# Fitting a nanobody to the loops of a Bradyrhizobium protease domain

A surface made largely of polar loops poses a chemical problem: its acids, amides and exposed backbone are already well served by water, so a binder must replace whatever hydrogen bonds it displaces. The target here, a ubiquitin-like protease family domain protein from Bradyrhizobium, offers such a site.

Target sequence: MNYEIGGERYTAVLGPKGPNDVHLIHHPRAADEAAPAPATSSHDRSGRALGATEWLGDEHIQRDYELLTQQLQVNHPNLAAGTRFVDPLIAFQLSWGAERDALSALQRIIYDRDDNDVAHFLFLPVNDAGATDPNGTHWSLLLIDRRPERQPVAYHYDSVQGHNDGPAERLAARLGVTFLQRAGMAPQQNGYDCGVFVVDGTRELVRRLAQGERPQDEPLHLDNLVANRQALRDRLRG

Starting nanobody: QVQLVESGGGLVQVGGSLRLSCVVSGSISSRYILGWYRQAPGKRREMVADIFSNGHAIYAGSVKGRFTISRDNAKKTSYLQMNNVKPEDTGVYYCRLLSRGSYWGQGTQVTVSS

Folding the sequences together gives this model.
């Protein structure tokens, strides 16, 4: 599917792995096709390698979400069946795609292969990119608790508190969730680790869900989260 | 194409002050992180400070309270005010622009003498 954000063009392509396997192809303008100037550090963005101070791209988050999905399916199959780790590009489509396309994408996320709505927990990366500026600078995390016995609630985790409140409100609204709460998250200690907080925050929340913890009147706070870039680099290597 | 030009480096006495500037030119998005990184001889390049377009700043622990990063979005310029400098602040200071990728300046030498 083709769409345009801030004058930049994108094509969404479904992969072979099912409805959550969406690949978004950016069509840069001719002036923007040049690779960034070589840096003193690695700049290969074609694979899963992650540099020591590299801002995480969509692919890094998505790859780690794939690894977490596989691990959860083995270790906690019932939780895995009710949990979705949303591709950052699908989350972007949910936020900024045409409303009909966003609703279609949501349906593909929440239904299983038998057309049952079993998605109790959605983890969505939130980016501050938007319709007029496709180059975001910050990742945060939205957890949507969709358990059927209660009204849906979105919890927003941001390692730079308040930065992505607007984008998170937009994404929650596009998903029809009217209750959004800010949850605690440990602050990042540099300008480039926000994506590490997203993946490690997701992993910690999943660990707590697997132990039977659930958000109630309070979110599951991540004020003591320890982000570990090296562990992520090791997982992305293989 | 994006270009970053640092200035303001030089020799400074221990306990002194120095102000670095970085001017961004070229076509870029409206949002980007500007930062200052430094590299001492034989060491890896390390973050000193990063500043978001809205002015939120993050500092390495070793410089917190002594250095201040700021930016002027209209001039596409980042500043690093270095106060109470120490010998360990010696190194080449690089301006960084971060969005989907990284752009680096040429570096400016800061030497702290006792």
């Amino acid at each position: 599917m083709n769409y345009e954000i801030g004058g930049e063009r994108y094509t969404a392509v479904l992969g072979p792995k099912g409805p959550n396997d969406v690949h978004l192809i950016h069509h840069p303008r001719a002036a923007d096709e040049a690779a960034p100037a070589p840096a003193t550090s690695s700049h290969d963005r074609s694979g899963r390698a992650l540099g020591a101070t590299e801002w995480l791209g969509d692919e890094h988050i998505q790859r780690d979400y794939e690894l977490l999905t596989q691990q959860l399916q083995v270790n906690h199959p019932n939780l895995a069946a009710g949990t979705r780790f949303v591709d950052p590009l699908i989350a972007f489509q949910l936020s900024w795609g045409a409303e009909r396309d966003a609703l279609s994408a949501l349906q593909r996320i929440i239904y299983d292969r038998d057309d049952n709505d079993v998605a109790h927990f959605l983890f969505l990366p939130v980016n501050d990119a938007g319709a007029t500026d496709p180059n975001g600078t910050h990742w945060s995390l939205l957890l949507i608790d969709r358990r059927p016995e209660r009204q849906p609630v979105a919890y927003h985790y941001d390692s730079v508190q308040g930065h992505n409140d607007g984008p998170a409100e937009r994404l929650a609204a596009r998903l029809g969730v009217t209750f959004l709460q800010r949850a605690g998250m440990a602050p990042q200690q540099n300008g480039y680790d926000c994506g590490v907080f997203v993946v490690d925050g997701t992993r910690e929340l999943v660990r707590r869900l697997a132990q039977g913890e659930r958000p109630q009147d309070e979110p599951l706070h991540l004020d003591n989260l320890v982000a570990n870039r090296q562990a992520l680099r090791d997982r992305l290597r293989g | 194409q994006v270009q970053l030009v640092e200035s303001g480096g030089g020799l400074v006495q221990v306990g002194g002050s120095l102000r670095l500037s970085c001017v961004v030119s070229g076509s870029i998005s409206s949002r980007y992180i500007l930062g200052w990184y430094r590299q001492a001889p034989g060491k890896r390049r390390e973050m000193v400070a990063d500043i978001f377009s809205n002015g939120h700043a993050i500092y390495a622990g070793s410089v917190k309270g002594r250095f201040t990063i700021s930016r002027d979005n209209a001039k596409k310029t980042s500043y690093l005010q270095m106060n109470n400098v120490k010998p360990e602040d010696t190194g080449v200071y690089y301006c960084r622009l971060l969005s989907r990728g990284s752009y680096w300046g040429q570096g400016t030498q800061v030497t702290v003498s006792s």

Nothing here is measured in a laboratory; every structure and outcome is a computer prediction. Residues are numbered sequentially along each chain, without an antibody numbering scheme. All substitutions are in the nanobody, and each mutant is compared with the reference, the best design so far.

## Around the target's Thr53 and Gly191

The first mutant changes tyrosine 32 to serine and arginine 96 to proline. Tyr32 in CDR1 grazes target Thr137, while Arg96 in CDR3 hydrogen-bonds to the target's Thr53 backbone. Binding-wise, this variant is predicted to be severely impaired. No reliable pose emerges. Proline cannot donate that hydrogen bond and constrains the chain, though the serine may also contribute.

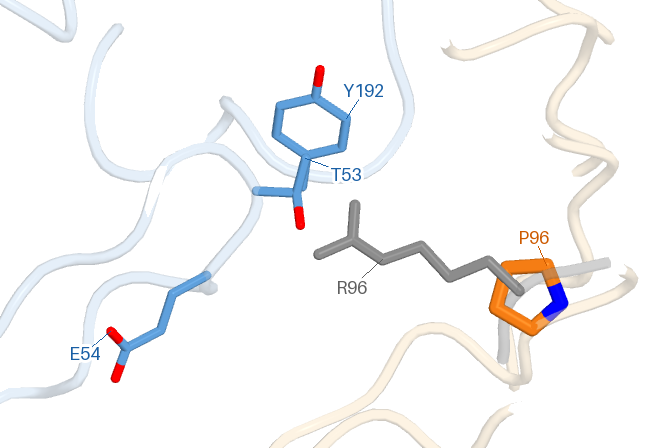
Arginine 96 to proline near target Thr53, Glu54 and Tyr192, with the old side chain gray, the new orange and the target blue. The close-ups each come from a single predicted structure, whose polar contacts are dashed; a bond that most other predictions lack is treated as absent in the text.

Next come aspartate 50 to tyrosine and arginine 96 to phenylalanine. Asp50 in CDR2 lies against target Gly191 and hydrogen-bonds to its backbone; Arg96 holds target Thr53. If both are introduced, the computed verdict is major impairment. The placement is uncertain, plausibly because bulky rings replace two backbone-binding groups.

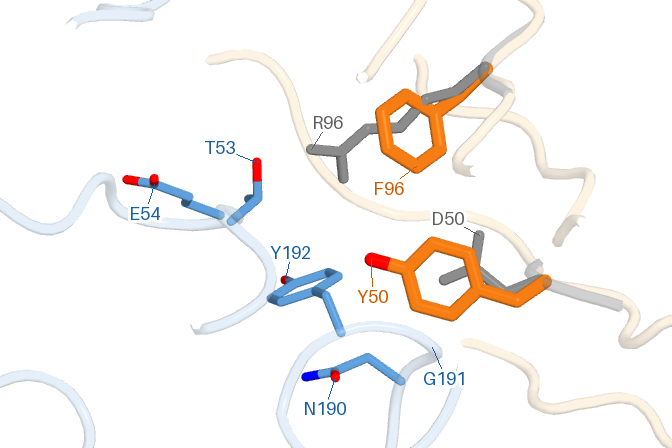
Aspartate 50 to tyrosine and arginine 96 to phenylalanine, overlaid on the reference pose near target Thr53 and Gly191.

Tyrosine 32 to arginine, aspartate 50 to glutamate and tyrosine 59 to lysine alter the target Gly191 contact and light touches on target Thr137 and Gln189. Following these substitutions, the target is expected to be bound worse than by the reference, with no dependable pose. Glutamate keeps the charge but may overreach; the two new positive charges could also be responsible.

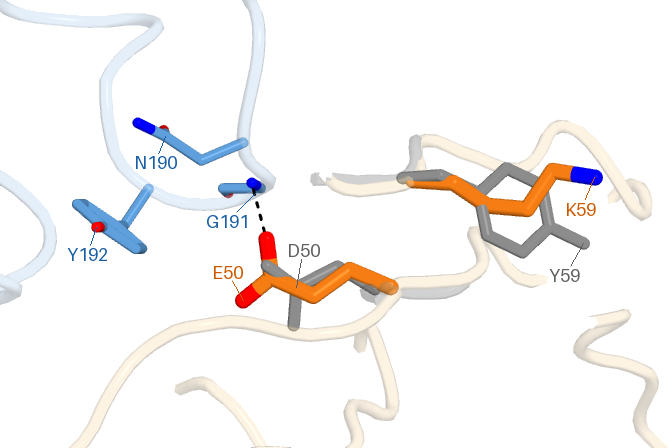
Aspartate 50 to glutamate and tyrosine 59 to lysine near target Asn190, Gly191 and Tyr192.

Isoleucine 33 to threonine, at a residue resting on target Thr137, accompanies aspartate 50 to serine, opposite target Gly191. This mutant's predicted binding is greatly impaired, and its position is unresolved. Both side chains shrink, perhaps falling short of their partners.

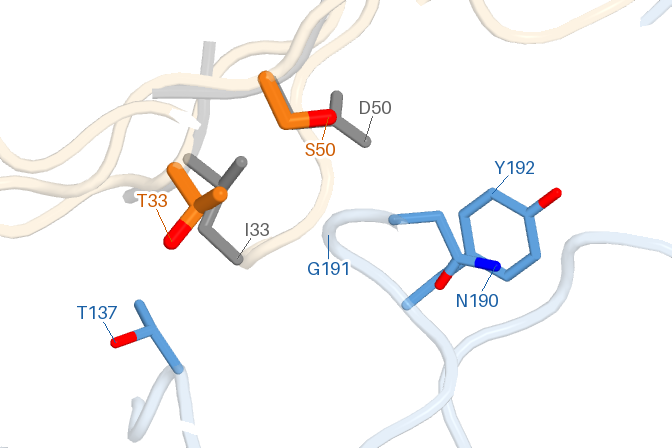
Isoleucine 33 to threonine and aspartate 50 to serine, overlaid on the reference pose near target Thr137 and Gly191.

## CDR1 and CDR2 along the target's loops

Another mutant pairs isoleucine 58 to phenylalanine with glycine 101 to aspartate. Ile58 lies against target Gln188, Gln189 and Asn190; Gly101 has no consistent partner. With these introduced, the computed verdict is a large improvement, and this becomes the reference. Phe58 keeps those contacts and adds target Val160 and Gly191, while Asp101 only brushes target His43. The pose shifts: nanobody Ser29 gains a hydrogen bond to target Asn135, nanobody Tyr37 meets target Thr53, and nanobody Phe52 leaves target Val160. A flat ring probably covers this loop better, although neither substitution is tested alone.

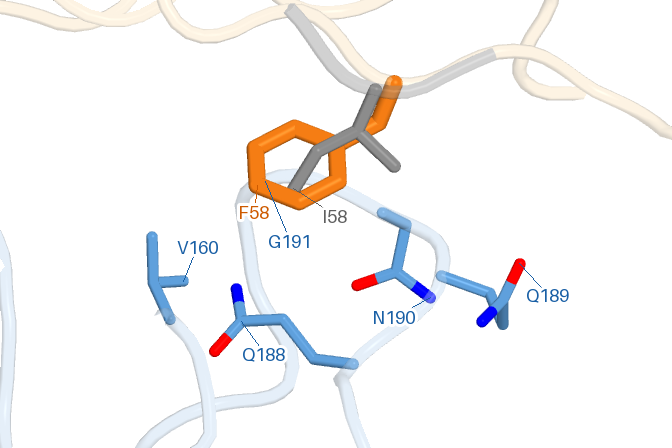
Isoleucine 58 to phenylalanine beside target Val160 and Gln188 through Gly191.

In CDR1, isoleucine 28 to valine, serine 29 to proline and arginine 31 to lysine come together. Ile28 has no stable contact, and Ser29 hydrogen-bonds to target Asn135. Arg31 binds the target's Asp128 backbone and forms salt bridges with its Asp128 and Asp133. Following these changes, the target is predicted to be bound far better, and all three are carried forward. Lys31 preserves arginine's interactions, Val28 stays out of contact, and Pro29 gives up the hydrogen bond. The contacts do not explain the gain; proline might stiffen the loop in a useful shape.

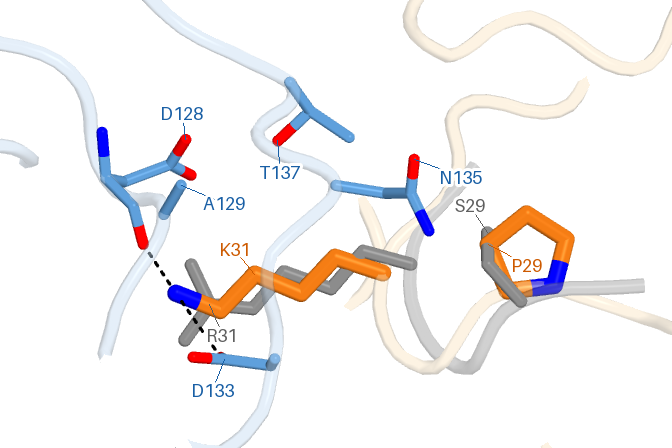
Arginine 31 to lysine and serine 29 to proline near target Asp128, Asp133 and Asn135.

In CDR2, phenylalanine 52 to tyrosine joins serine 53 to leucine. Phe52 sits against target His138 and His163; Ser53 lacks a steady partner. Binding-wise, the variant is modelled as improved, and it becomes the reference. Tyr52 hydrogen-bonds to target His138 and Gln188 and extends its packing to target Val160 and Gly191. Since Leu53 makes no lasting contact, the added hydroxyl is the likelier cause, giving the ring polar partners in a polar recess.

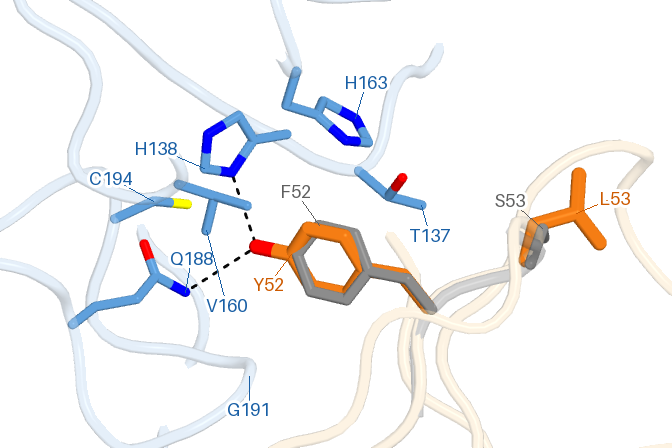
Phenylalanine 52 to tyrosine and serine 53 to leucine near target His138, Val160, His163 and Gln188.

## Across the three CDRs

Serine 30 to threonine is combined with arginine 96 to valine. Ser30 hydrogen-bonds to target Asp133, and Arg96 now engages both backbone and side chain of target Thr53. With this pair, the predicted verdict is severe impairment, without a credible pose. Threonine retains a hydroxyl, so suspicion falls mainly on valine, which has neither arginine's reach nor its donors.

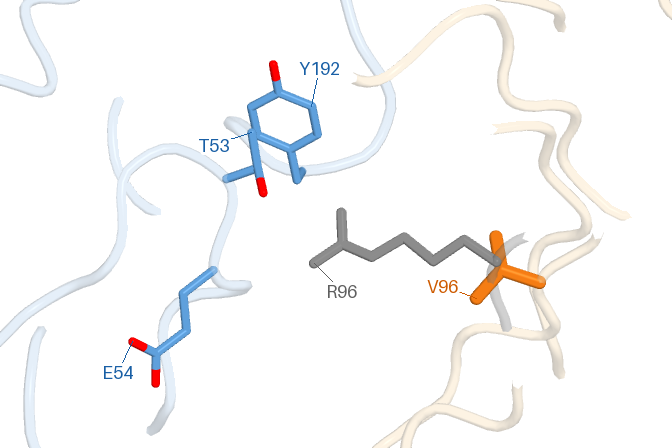
Arginine 96 to valine near target Thr53, Glu54 and Tyr192.

Isoleucine 33 to phenylalanine and phenylalanine 58 to serine change the packing on target Thr137 and on the target's Val160 and Gln188 loops. Afterwards, the target is expected to be bound much worse than by the reference. No arrangement is convincing. Serine probably uncovers the broad patch, while the new ring may crowd Thr137.

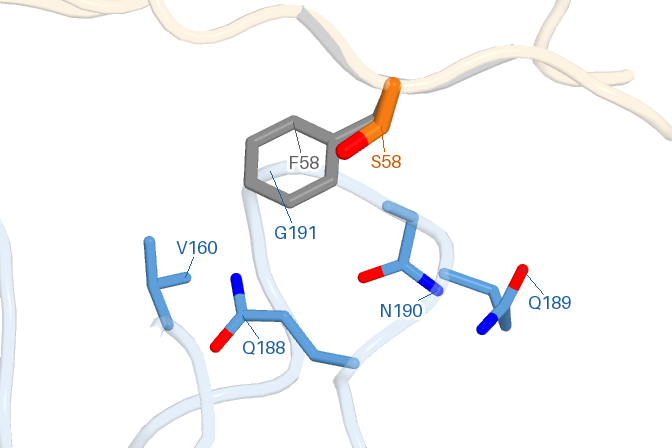
Phenylalanine 58 to serine, overlaid on the reference pose near target Val160 and Gln188 through Gly191.

The next mutant carries lysine 31 to arginine, tyrosine 52 to phenylalanine and phenylalanine 58 to alanine. In the current reference, Lys31 binds the target's Asp128 backbone, Tyr52 bonds to target His138 and Gln188, and Phe58 covers the neighbouring loop. Predicted binding is badly impaired, and the pose is unsettled. Arg31 and Phe52 both appear in earlier, well-placed designs, which makes alanine's missing bulk the leading suspect.

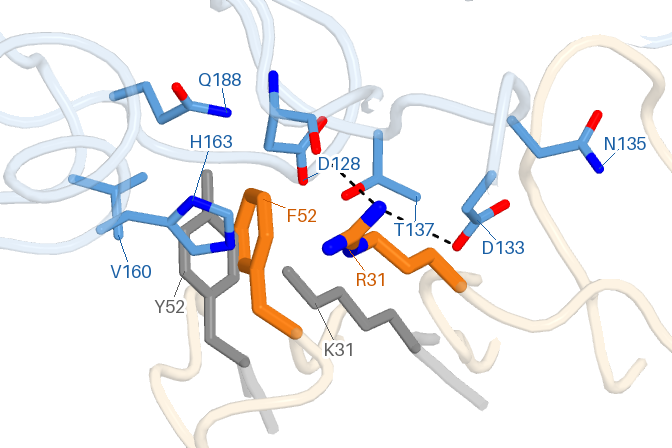
Tyrosine 52 to phenylalanine and lysine 31 to arginine near target Asp128, Asp133, His163 and Gln188.

Tyrosine 52 to asparagine and phenylalanine 58 to leucine replace both rings flanking target Gln188, while serine 99 to proline alters a faint contact with target Trp55. If these are introduced, the computed verdict is a steep loss, with no trustworthy pose. Lost aromatic surface is a plausible cause, but proline could also distort CDR3.

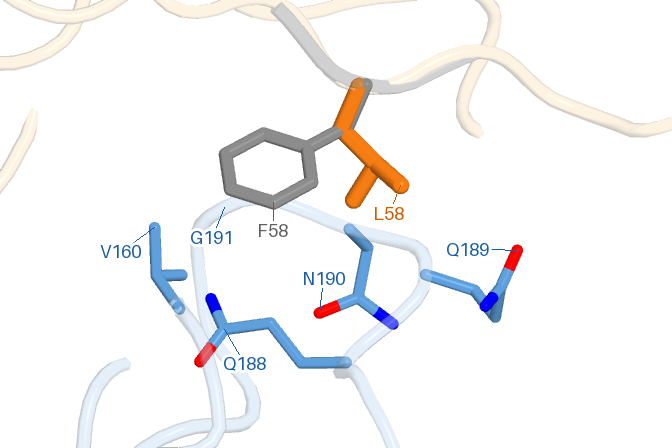
Phenylalanine 58 to leucine, overlaid on the reference pose near target Val160 and Gln188 through Gly191.

## Charged positions in CDR2 and CDR3

Aspartate 50 to threonine, opposite target Gly191, comes with arginine 100 to tyrosine. Arg100 forms salt bridges with Asp58 and Glu59 on a target helix. Following these substitutions, the target is predicted to be held far more weakly, in no definite orientation. Tyrosine cannot balance those acids, and threonine may miss the backbone bond.

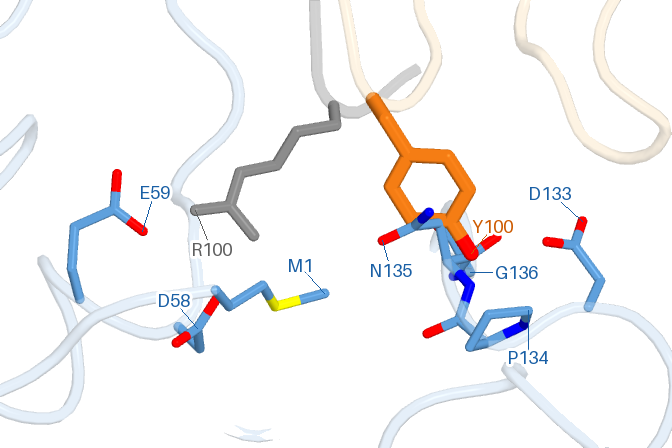
Arginine 100 to tyrosine, overlaid on the reference pose near target Asp58 and Glu59.

Tyrosine 32 to arginine returns, now with aspartate 50 to arginine; the old residues skim target Thr137 and bind target Gly191, respectively. Binding-wise, the mutant is computed to be greatly impaired and cannot be placed reliably. At position 50, a long donor replaces a short acceptor, probably a poor match for a backbone NH.

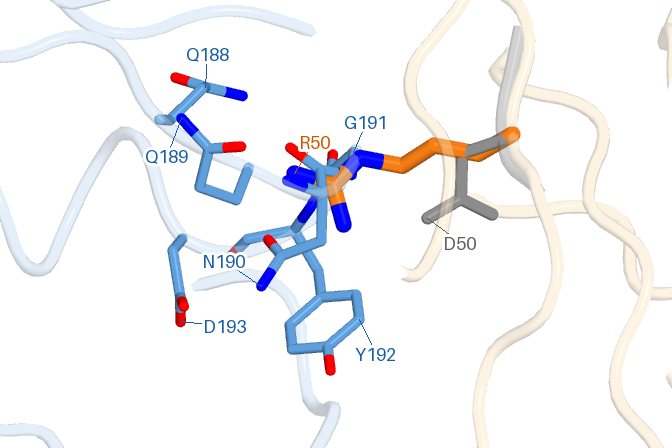
Aspartate 50 to arginine, overlaid on the reference pose near target Gln188 through Asp193.

Aspartate 50 to arginine is next joined by tyrosine 52 to phenylalanine and serine 99 to threonine. The original residues bond to target Gly191, bond to target His138 and Gln188, and brush target Trp55, respectively. The predicted verdict is major impairment, again without a clear pose. Two poor results sharing Arg50 point toward it, without isolating it.

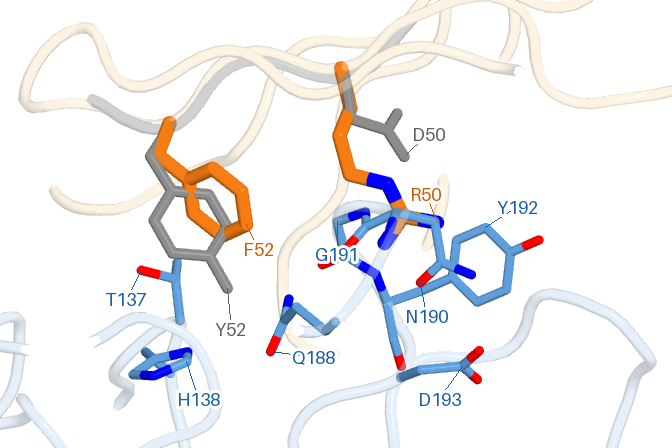
Tyrosine 52 to phenylalanine and aspartate 50 to arginine, overlaid on the reference pose near target His138, Gln188 and Gly191.

## Around the target's Val160, Thr137 and Thr53

Asparagine 54 to serine and histidine 56 to valine affect a slight touch on target His163 and packing on target Val160. Following them, the target is expected to be bound about as well as by the reference, which stays in place. Ser54 has no regular partner and Val56 only skims Val160, suggesting that these edge contacts contribute little.

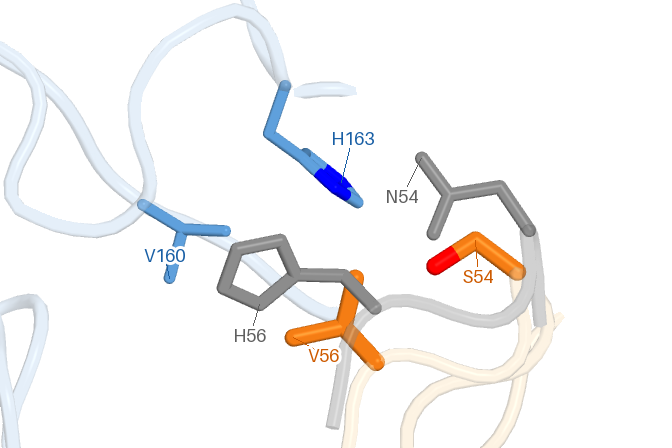
Histidine 56 to valine and asparagine 54 to serine near target Val160 and His163.

Tyrosine 52 to leucine, leucine 53 to isoleucine and histidine 56 to tyrosine follow. Tyr52 fills the recess by target His138 and Gln188, Leu53 has no steady contact, and His56 leans on target Val160. This variant's modelled binding is impaired. Leu52 retains only Val160, Tyr56 also rests there, and Ile53 remains unengaged; nanobody Arg96 stops packing against target Thr53. Losing Tyr52's ring and hydrogen bonds is the likeliest explanation.

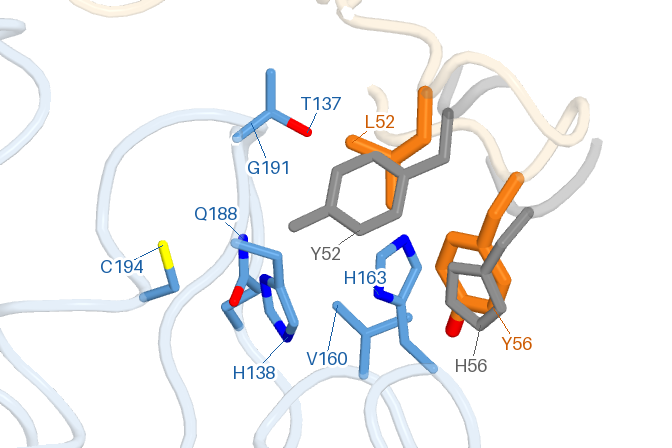
Tyrosine 52 to leucine and histidine 56 to tyrosine near target His138, Val160, His163 and Gln188.

Isoleucine 33 to phenylalanine, against target Thr137, is paired with arginine 96 to serine, at the hydrogen bonds to target Thr53. With both introduced, the computed verdict is severe impairment, and no pose is convincing. Serine is probably too short to reach Thr53, and phenylalanine may be too large for its space.

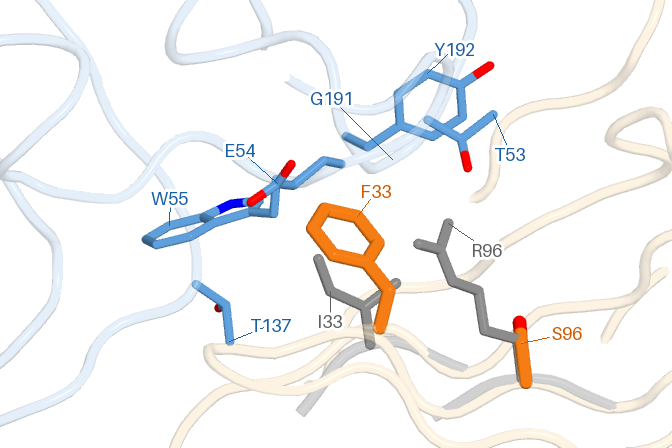
Isoleucine 33 to phenylalanine and arginine 96 to serine, overlaid on the reference pose near target Thr53 and Thr137.

## What this target wants

The best design carries Val28, Pro29, Lys31, Tyr52, Leu53, Phe58 and Asp101. It has a confidently modelled interface and is predicted to bind far better than the starting nanobody.

Final sequence: QVQLVESGGGLVQVGGSLRLSCVVSGSVPSKYILGWYRQAPGKRREMVADIYLNGHAFYAGSVKGRFTISRDNAKKTSYLQMNNVKPEDTGVYYCRLLSRDSYWGQGTQVTVSS

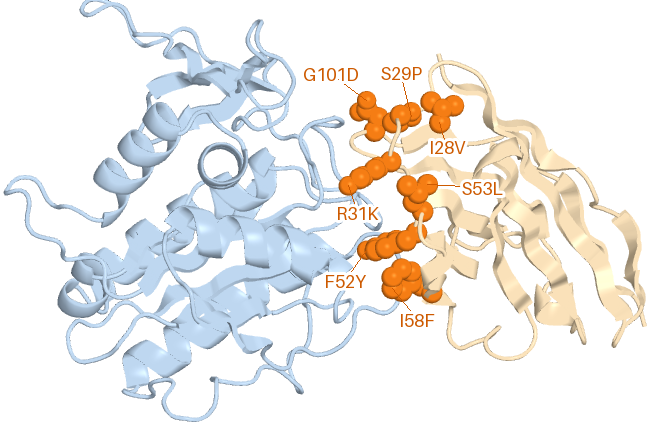
The final complex, with the target pale blue, the nanobody pale orange and side chains that differ from the start as orange spheres.

The predictions favor two nanobody rings: tyrosine at 52, bonding to target His138 and Gln188, and phenylalanine at 58, covering target Val160 and Gln188 through Gly191. Around them, they favor a short acid at 50 for the target's Gly191 backbone, arginine at 96 for target Thr53, and arginine at 100 for target Asp58 and Glu59. In CDR1, the preferred design presents Ser30 and Lys31 to target Asp133 and Asp128, and a medium-sized Ile33 to target Thr137. Nanobody Tyr37, Met47 and Leu98 pack around target Tyr192, though they are never varied, while positions 54 and 56 appear tolerant.

The predictions argue against shrinking either ring, resizing Ile33, or replacing Asp50, Arg96 or Arg100. Because every mutant combines substitutions, these preferences are inferences, best supported where the same position recurs.